Side-chain replacements in a minibinder against Peptidase E

The starting design is an 88-residue minibinder that lays a beta sheet and a helix against strands and loops of its target, Peptidase E from Bacteroidota. All structures and changes in binding described here are computed predictions, not measurements.

Target sequence: MKKLSILLLVALPLMAAAAHKYYFSVTQADYDAQEHSLKMVTRVFYDDLEKAFQERYDASIKVDATYDQDKLDAYIQRYFDQKLIISINGKPQQLNYIGHKDEVDYVVCFIEVTGIQDLRSIAIENTLLMDVFPDQKNVIHLNAKGKKKSFLLTEGNDKAMLNFSE

Starting binder sequence: MKKEVDYKKMKLEGNILTYEGEKYAALSIYEEEDLENAEVLIFYSRKSKKSFFLRVVVEYDENDNPIIIEAELLDEEELEEIFEKLAQ

This is the structural model for those sequences.
């Protein structure tokens, strides 16, 4: 109990070091073999998503609790159906949009693909927000059948794939 | 030389970092393969419209709450190296 290895750090204000905005989303995709489903949780900054919806759909849209939540869910589902393409064993799949929630500065969207009986490959095309922000980066953390891999998707390089031997 | 961050002034509760009275939503974008429990987080504040990136080392307490035990602010060159690793 005499660990004196104190990491003494001198910190500068973090805001002075970060001069500009980065555009990110992060999707955690987990294959659930028991339920035969690929479960996905996408986190995106809510002001970025709001700007995209205002430009594409309706200038009055708010991505928060003050807006009609049924309409917001419909817009999110419509947008994801167009921008997130999941292929299982080379075949495009229907997304099942579950819902969303707010976590401070980002929206958490819950999506799944069901009915996966013999998983041999997963391909993910993710162009969320690339239609609005040229510098958008979409990170995918994919976990399936004991394989865990991450991908960075950008305009012109918007596809990720994981294959399983045997 | 890299500028270390005083992680003892940081409070991480779930995905929310509190530092110097401001809250930042954290997203994990990269897990270091060579360092146990090390990852790169992007932090965004809609109040300031600014982002920053930390390489953190996290341990967990008895209630599964994350505790940052190391933090390093990343510059643009370091970020590009991480983006290149992710893009391969």
């Amino acid at each position: 109990m005499k660990k004196l290895s104190i990491l003494l750090l001198v910190a500068l204000p973090l805001m002075a070091a970060a001069a500009h905005k980065y555009y990110f989303s992060v999707t955690q995709a987990d294959y659930d073999a028991q339920e035969h489903s690929l479960k996905m949780v996408t986190r995106v900054f809510y002001d970025d998503l709001e700007k995209a919806f205002q430009e594409r759909y309706d200038a009055s849209i708010k991505v928060d609790a003050t807006y009609d939540q049924d309409k917001l869910d419909a817009y999110i589902q419509r947008y994801f159906d167009q921008k997130l393409i999941i292929s299982i064993n080379g075949k495009p799949q229907q997304l099942n949009y579950i819902g969303h929630k707010d976590e401070v500065d980002y929206v958490v969207c819950f999506i799944e693909v069901t009915g996966i009986q013999d998983l041999r490959s997963i391909a993910i095309e993710n162009t969320l927000l690339m239609d609005v922000f040229p510098d958008q980066k979409n990170v995918i953390h994919l976990n399936a059948k004991g394989k865990k891999k991450s991908f960075l998707l950008t305009e012109g390089n918007d596809k990720a794939m994981l294959n399983f031997s045997e | 030389m890299k500028k270390e961050v005083d992680y003892k002034k940081m409070k991480l509760e779930g995905n929310i970092l509190t530092y110097e009275g401001e809250k930042y939503a954290a997203l994990s974008i990269y897990e270091e393969e060579d360092l146990e429990n090390a990852e790169v987080l992007i932090f965004y504040s809609r109040k300031s419209k600014k982002s920053f990136f930390l390489r953190v080392v996290v341990e967990y307490d008895e209630n599964d709450n994350p505790i940052i035990i190391e933090a390093e602010l990343l510059d643009e060159e370091e970020l590009e190296e991480i983006f290149e690793k992710l893009a391969q």

Residues belong to the binder unless marked as the target's. At the centre, Leu27 rests against target Val26, Arg43, Phe45 and Tyr106, while Ile29, Ile42, Phe53 and Phe83 gather around target Phe24. On one side, Tyr44 and Lys49 meet target Asp47, and Arg46 pairs with target Asp105. Elsewhere, Ser28 makes a backbone hydrogen bond to target His141, and Glu31 forms a salt bridge with target Lys148. Each mutant is built on the running best, initially this design.

After p.Ser28Leu + p.Ser51Ala, the modelled interface is plausibly as stable as before. Strand position 28 keeps its bond to target His141, which is understandable because that bond uses the backbone. Strand position 51 loses its hydroxyl and most of its contact with target Tyr22. The starting design stays.

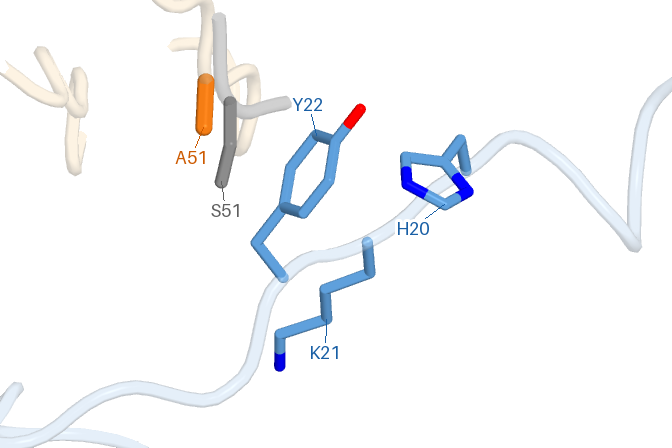
Close-up of p.Ser51Ala with target His20, Lys21 and Tyr22, showing the old side chain in gray, the new in orange and target residues in blue. Dashes in these pictures mark polar contacts in a single prediction; the discussion ignores those that don't recur across predictions.

The p.Ile29Asn + p.Ser48Tyr mutant is predicted to perform worse than the running best. Ile29 reaches from its strand to target Phe24 and Val139, whereas polar asparagine only grazes target His141. Loop residue Tyr48 finds target Leu14 and Met15, but the binder shifts and loses bonds to target Asp47. Lost hydrophobic packing is a likely cause, though the two replacements cannot be separated.

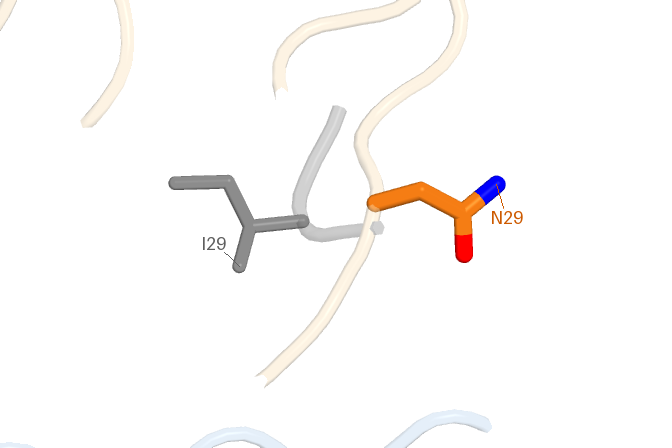
The p.Ile29Asn replacement, with the old binder laid onto the new pose and no target residue near enough to draw.

With p.Asn15Leu + p.Tyr44Gly, predicted affinity stays about level. Loop position 15 gives up hydrogen bonds to target Glu103 and Tyr106, and strand position 44 loses the ring that lay against target Lys21, Phe45 and Asp47. In the shifted pose, the Gly44 backbone bonds to target Tyr106 and Arg46 to the backbone of target Tyr22, perhaps compensating. Neither replacement is kept.

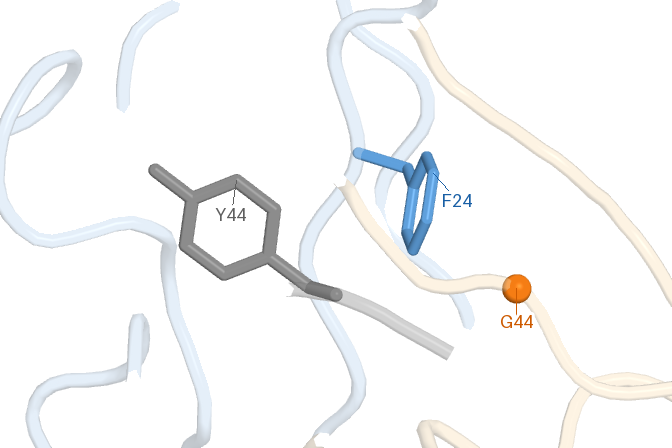
The p.Tyr44Gly replacement and target Phe24, with the old binder laid onto the new pose.

Computed affinity following p.Glu22Ala + p.Lys50Glu turns out essentially unchanged. Neither strand residue has a lasting partner beforehand. Ala22 still has none, while Glu50 now touches target Ala19. A backbone hydrogen bond appears between Ser51 and target His20 as the bond from Tyr44 to target Asp47 disappears, and the running best stands.

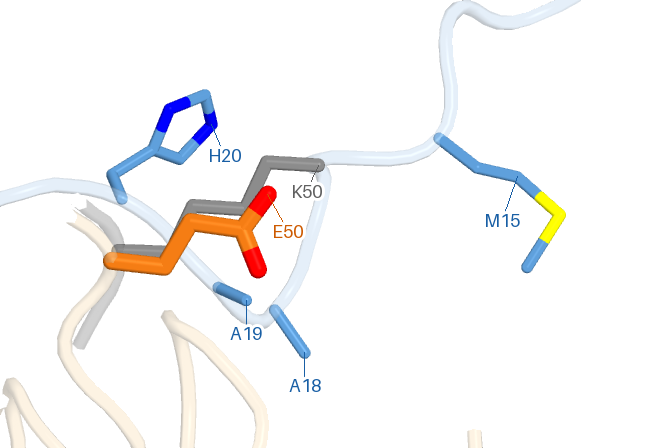
The p.Lys50Glu replacement beside target Met15, Ala18, Ala19 and His20.

The pair p.Lys50Glu + p.Glu76Asp is predicted to be neutral for binding. Glu50 again meets target Ala19, and the shorter acid at helix position 76 only brushes target Tyr22. Two mutants now suggest that the sign of the charge at position 50 matters little. Neither is carried forward.

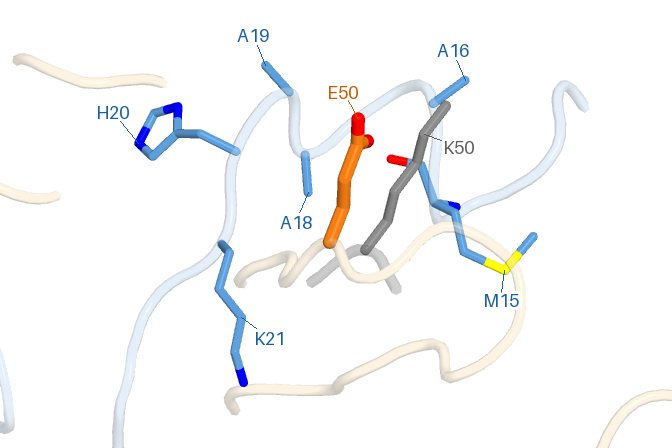
The p.Lys50Glu replacement with target Met15, Ala16, Ala18, Ala19, His20 and Lys21.

After p.Glu4Arg + p.Ile69Val, the computed interface is plausibly just as stable. Both positions lie outside the main contact surface. Arg4, in a loop, skims target Leu9 and Val10, and Val69, in a strand, skims target Leu4. Such glancing contacts seem to add little, and the starting design remains.

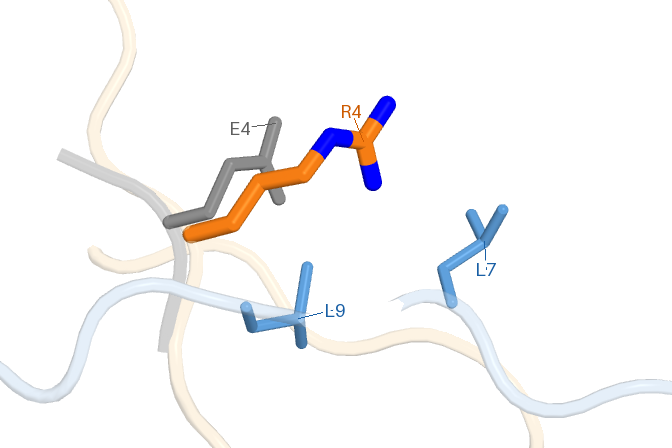
The p.Glu4Arg replacement near target Leu7 and Leu9.

The p.Ala25Met + p.Phe83Val mutant is predicted to perform far worse than the running best. Ala25 sits on a strand against target Asp105 and Tyr106, and Phe83 extends from the helix to target Phe24, Lys137 and Leu152. The mutant cannot be placed reliably, so its contacts are unknown. Methionine may crowd a tight site, valine may leave a hollow, or both.

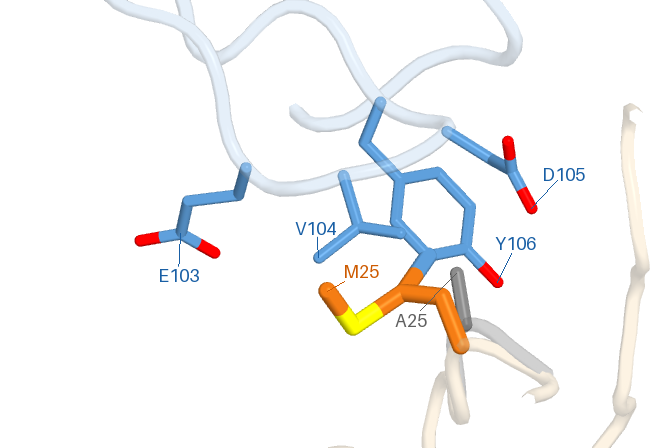
The p.Ala25Met replacement with target Glu103, Val104, Asp105 and Tyr106.

With p.Tyr44Phe + p.Ser48Arg, predicted affinity is roughly flat. Phe44 retains contact with target Phe45 but lacks the hydroxyl that bonded to target Asp47, and Arg48 finds no regular partner from its loop. As the glycine mutant also suggests, tyrosine seems dispensable at position 44. The running best is unchanged.

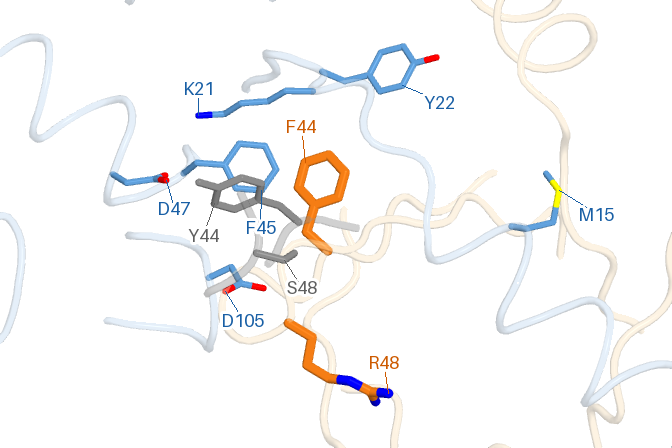
The p.Tyr44Phe + p.Ser48Arg pair with target Met15, Lys21, Tyr22, Phe45, Asp47 and Asp105.

Predicted affinity following p.Ala25Gly + p.Tyr44Arg turns out higher. Arg44 still lies against target Phe45, and its positive tip forms salt bridges with target Asp47 and Asp105. Arginine suits a site where an aromatic ring adjoins acids, since it offers both packing and charge. Gly25 only grazes target Val104 and Tyr106 and may make room for the shifted pose. Both replacements enter the running best.

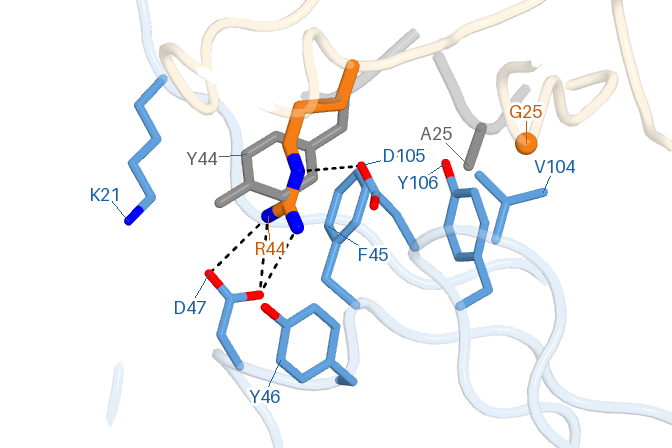
The p.Ala25Gly + p.Tyr44Arg pair with target Lys21, Phe45, Tyr46, Asp47, Val104, Asp105 and Tyr106.

The pair p.Ala26Gly + p.Phe83Ile is predicted to be favorable for binding. Strand position 26 has little contact with target Tyr106 either way. Ile83 keeps target Tyr22, Phe24 and Lys137 but releases target Leu152. These local contacts do not explain the gain, which may come from a shift that brings Leu27 onto target Phe24, Ile42 onto target Phe45 and Ile16 onto target Tyr106. Both replacements are carried forward.

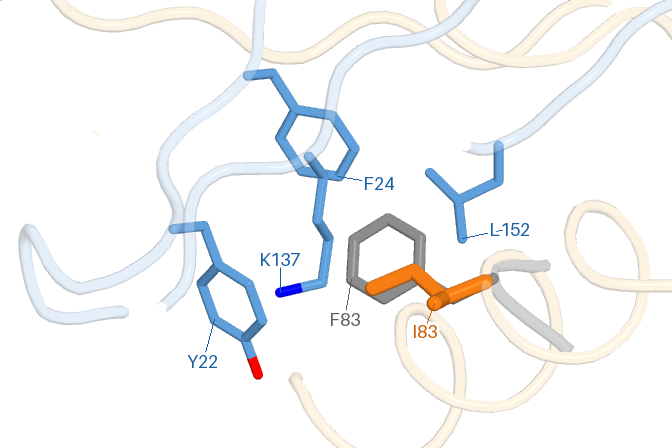
The p.Phe83Ile replacement among target Tyr22, Phe24, Lys137 and Leu152.

After p.Arg44Tyr + p.Phe53Ile, the modelled interface is plausibly less stable. Arg44 by now pairs with target Asp47 and Asp48, and tyrosine forfeits both salt bridges, although it touches target Phe45 and Asp105. On the next strand, Ile53 keeps target Tyr22 but loses target Ala18. The result fits a benefit from positive charge at position 44, but the missing ring at 53 may contribute too.

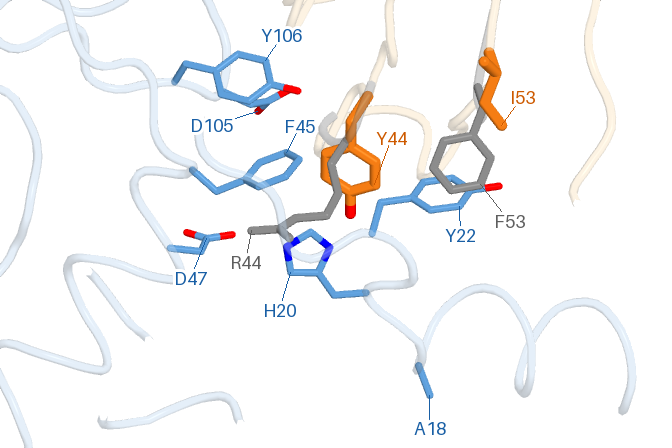
The p.Arg44Tyr + p.Phe53Ile pair with target Ala18, His20, Tyr22, Phe45, Asp47, Asp105 and Tyr106.

The p.Ile29Tyr + p.Glu76Ile mutant is expected to perform far worse than the running best. Tyr29 contacts target Val139 and His141 but no longer target Phe24. Ile76 stays against target Tyr22 yet cannot reproduce glutamate's salt bridge to target Lys21. Further along the helix, Ile83 and Leu86 lose contacts too. Either the bulky ring or the lost charge could be responsible.

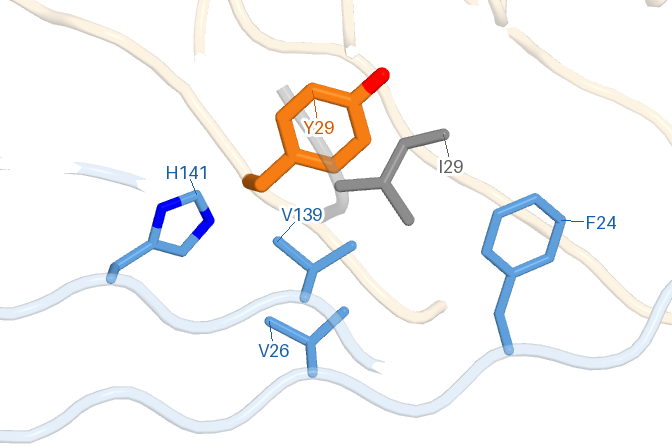
The p.Ile29Tyr replacement with target Phe24, Val26, Val139 and His141.

With p.Ile29Arg + p.Ile42Val, predicted affinity drops sharply. Both isoleucines touch target Phe24 in the running best, and Ile42 also reaches target Phe45. No trustworthy pose emerges for the mutant. A reasonable inference is that this hydrophobic patch accommodates a long charged side chain poorly, especially when a neighbour is shortened.

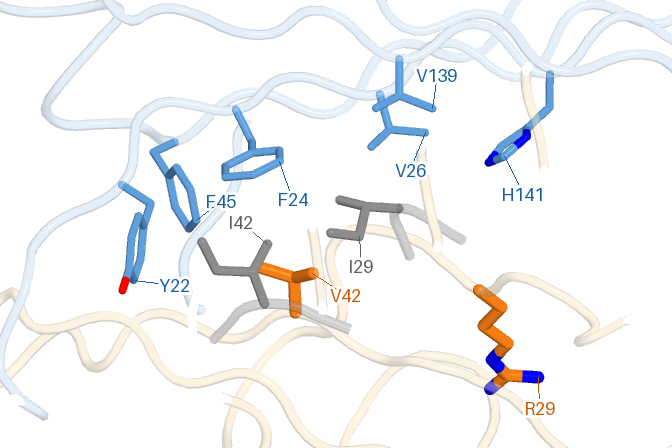
The p.Ile29Arg + p.Ile42Val pair with target Tyr22, Phe24, Val26, Phe45, Val139 and His141.

Computed affinity following p.Asn15Met + p.Tyr19Asn turns out far lower. Beforehand, Asn15 rests on target Tyr106 and strand residue Tyr19 has no persistent target contact. The mutant's placement is too uncertain for contacts to explain the loss. Since leucine at 15 is tolerated in an earlier mutant, one possibility is that Tyr19 supports the binder's own fold.

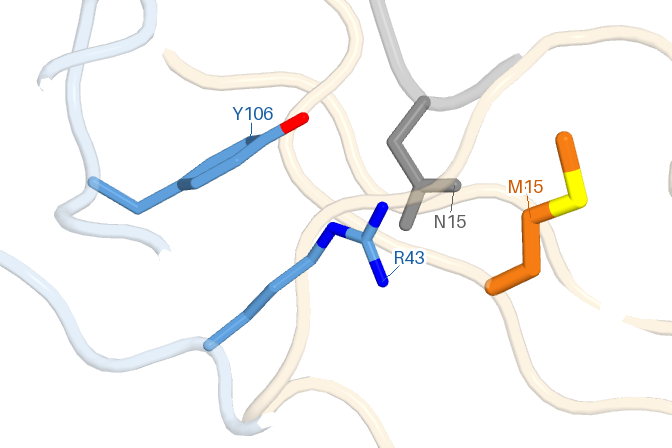
The p.Asn15Met replacement with target Arg43 and Tyr106, the mutant laid onto the earlier design's pose.

The pair p.Leu27Gln + p.Phe52Tyr is predicted to be strongly unfavorable for binding. From its central strand, Gln27 reaches target Val26, Arg43 and Tyr106 but loses leucine's contacts with target Phe24 and Phe45. Strand position 52 has no lasting contact in either form, so the likelier cause is a polar amide facing those two nonpolar rings.

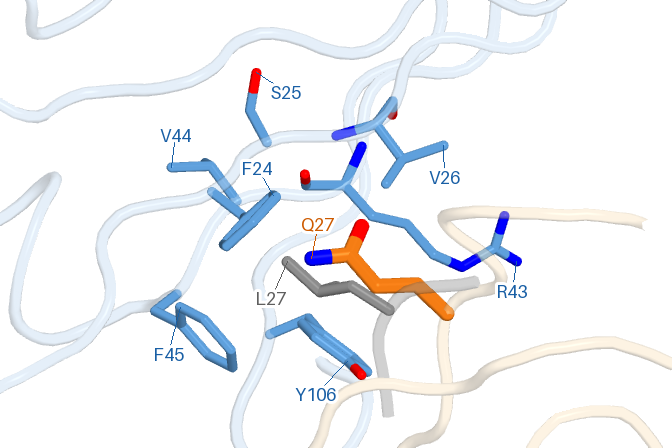
The p.Leu27Gln replacement with target Phe24, Ser25, Val26, Arg43, Val44, Phe45 and Tyr106.

After p.Glu20Gly + p.Leu27Ser, the computed interface is plausibly less stable. Loop position 20 does not engage the target before or after, whereas Ser27, like glutamine, loses target Phe24 and Phe45. Two polar residues of different sizes give up the same contacts, suggesting that leucine's hydrophobic character matters. The running best still dates from p.Ala26Gly + p.Phe83Ile.

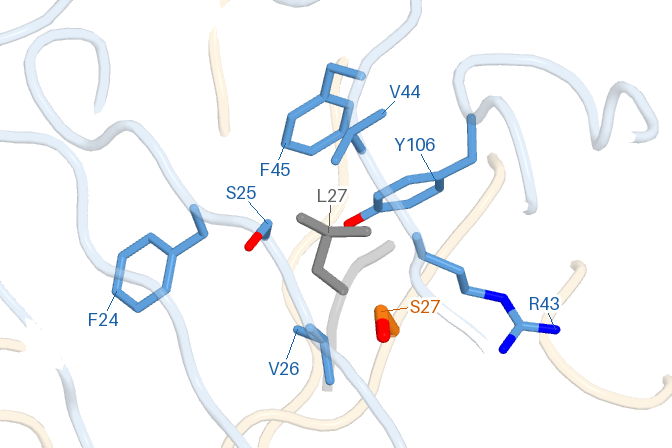
The p.Leu27Ser replacement with target Phe24, Ser25, Val26, Arg43, Val44, Phe45 and Tyr106.

The p.Ile42Gln + p.Ser51Glu mutant is predicted to perform better than the running best. Gln42 leaves target Phe24 but stays against target Phe45 and hydrogen-bonds to the backbone of target Tyr22. On the next strand, Glu51 leans on target His20 and hydrogen-bonds to it, while Phe53 picks up target Phe24. These polar side chains probably fit because each finds a partner, though their separate contributions are unknown. Both are kept.

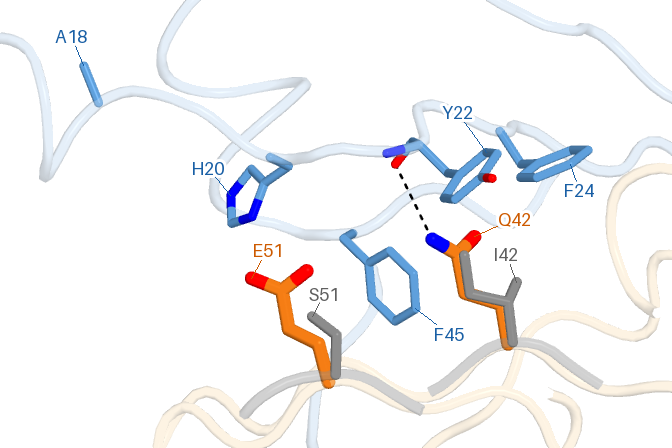
The p.Ile42Gln + p.Ser51Glu pair with target Ala18, His20, Tyr22, Phe24 and Phe45.

This mutant is the overall best, with a confidently modelled interface and far better predicted binding than the start. It carries p.Ala25Gly + p.Ala26Gly + p.Ile42Gln + p.Tyr44Arg + p.Ser51Glu + p.Phe83Ile.

Final binder sequence: MKKEVDYKKMKLEGNILTYEGEKYGGLSIYEEEDLENAEVLQFRSRKSKKEFFLRVVVEYDENDNPIIIEAELLDEEELEEIIEKLAQ

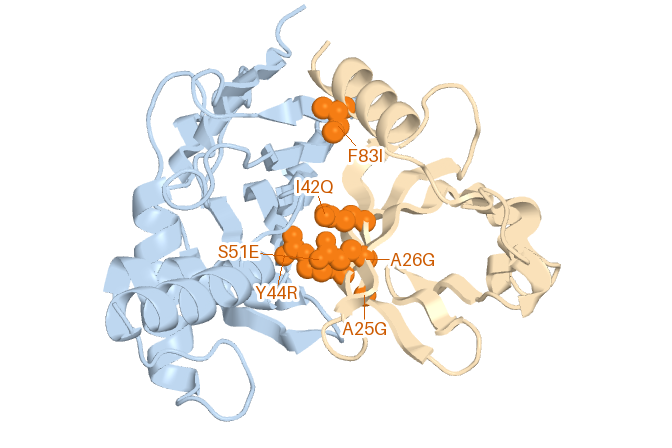
The whole final complex, with the target pale blue, the binder pale orange and side chains that differ from the start as orange spheres.

Against this target, the predictions favor hydrophobic cover for target Tyr22, Phe24 and Phe45, supplied by Leu27 and Ile29 with support from Phe53 and Ile83. Around that centre they favor polar side chains with definite partners: arginine at 44 for target Asp47 and Asp48, glutamine at 42 for the backbone of target Tyr22, and glutamates at 51 and 76 for target His20 and Lys21. Small residues suit positions 25 and 26, near target Asp105 and Tyr106.

Because the replacements come in pairs, each single-position preference is an inference. With that caution, the predictions argue against polar residues at 27, polar, charged or bulky aromatic residues at 29, enlarging 25 while shrinking 83 to valine, and assuming that a residue such as Tyr19 is free to change because it lies off the interface.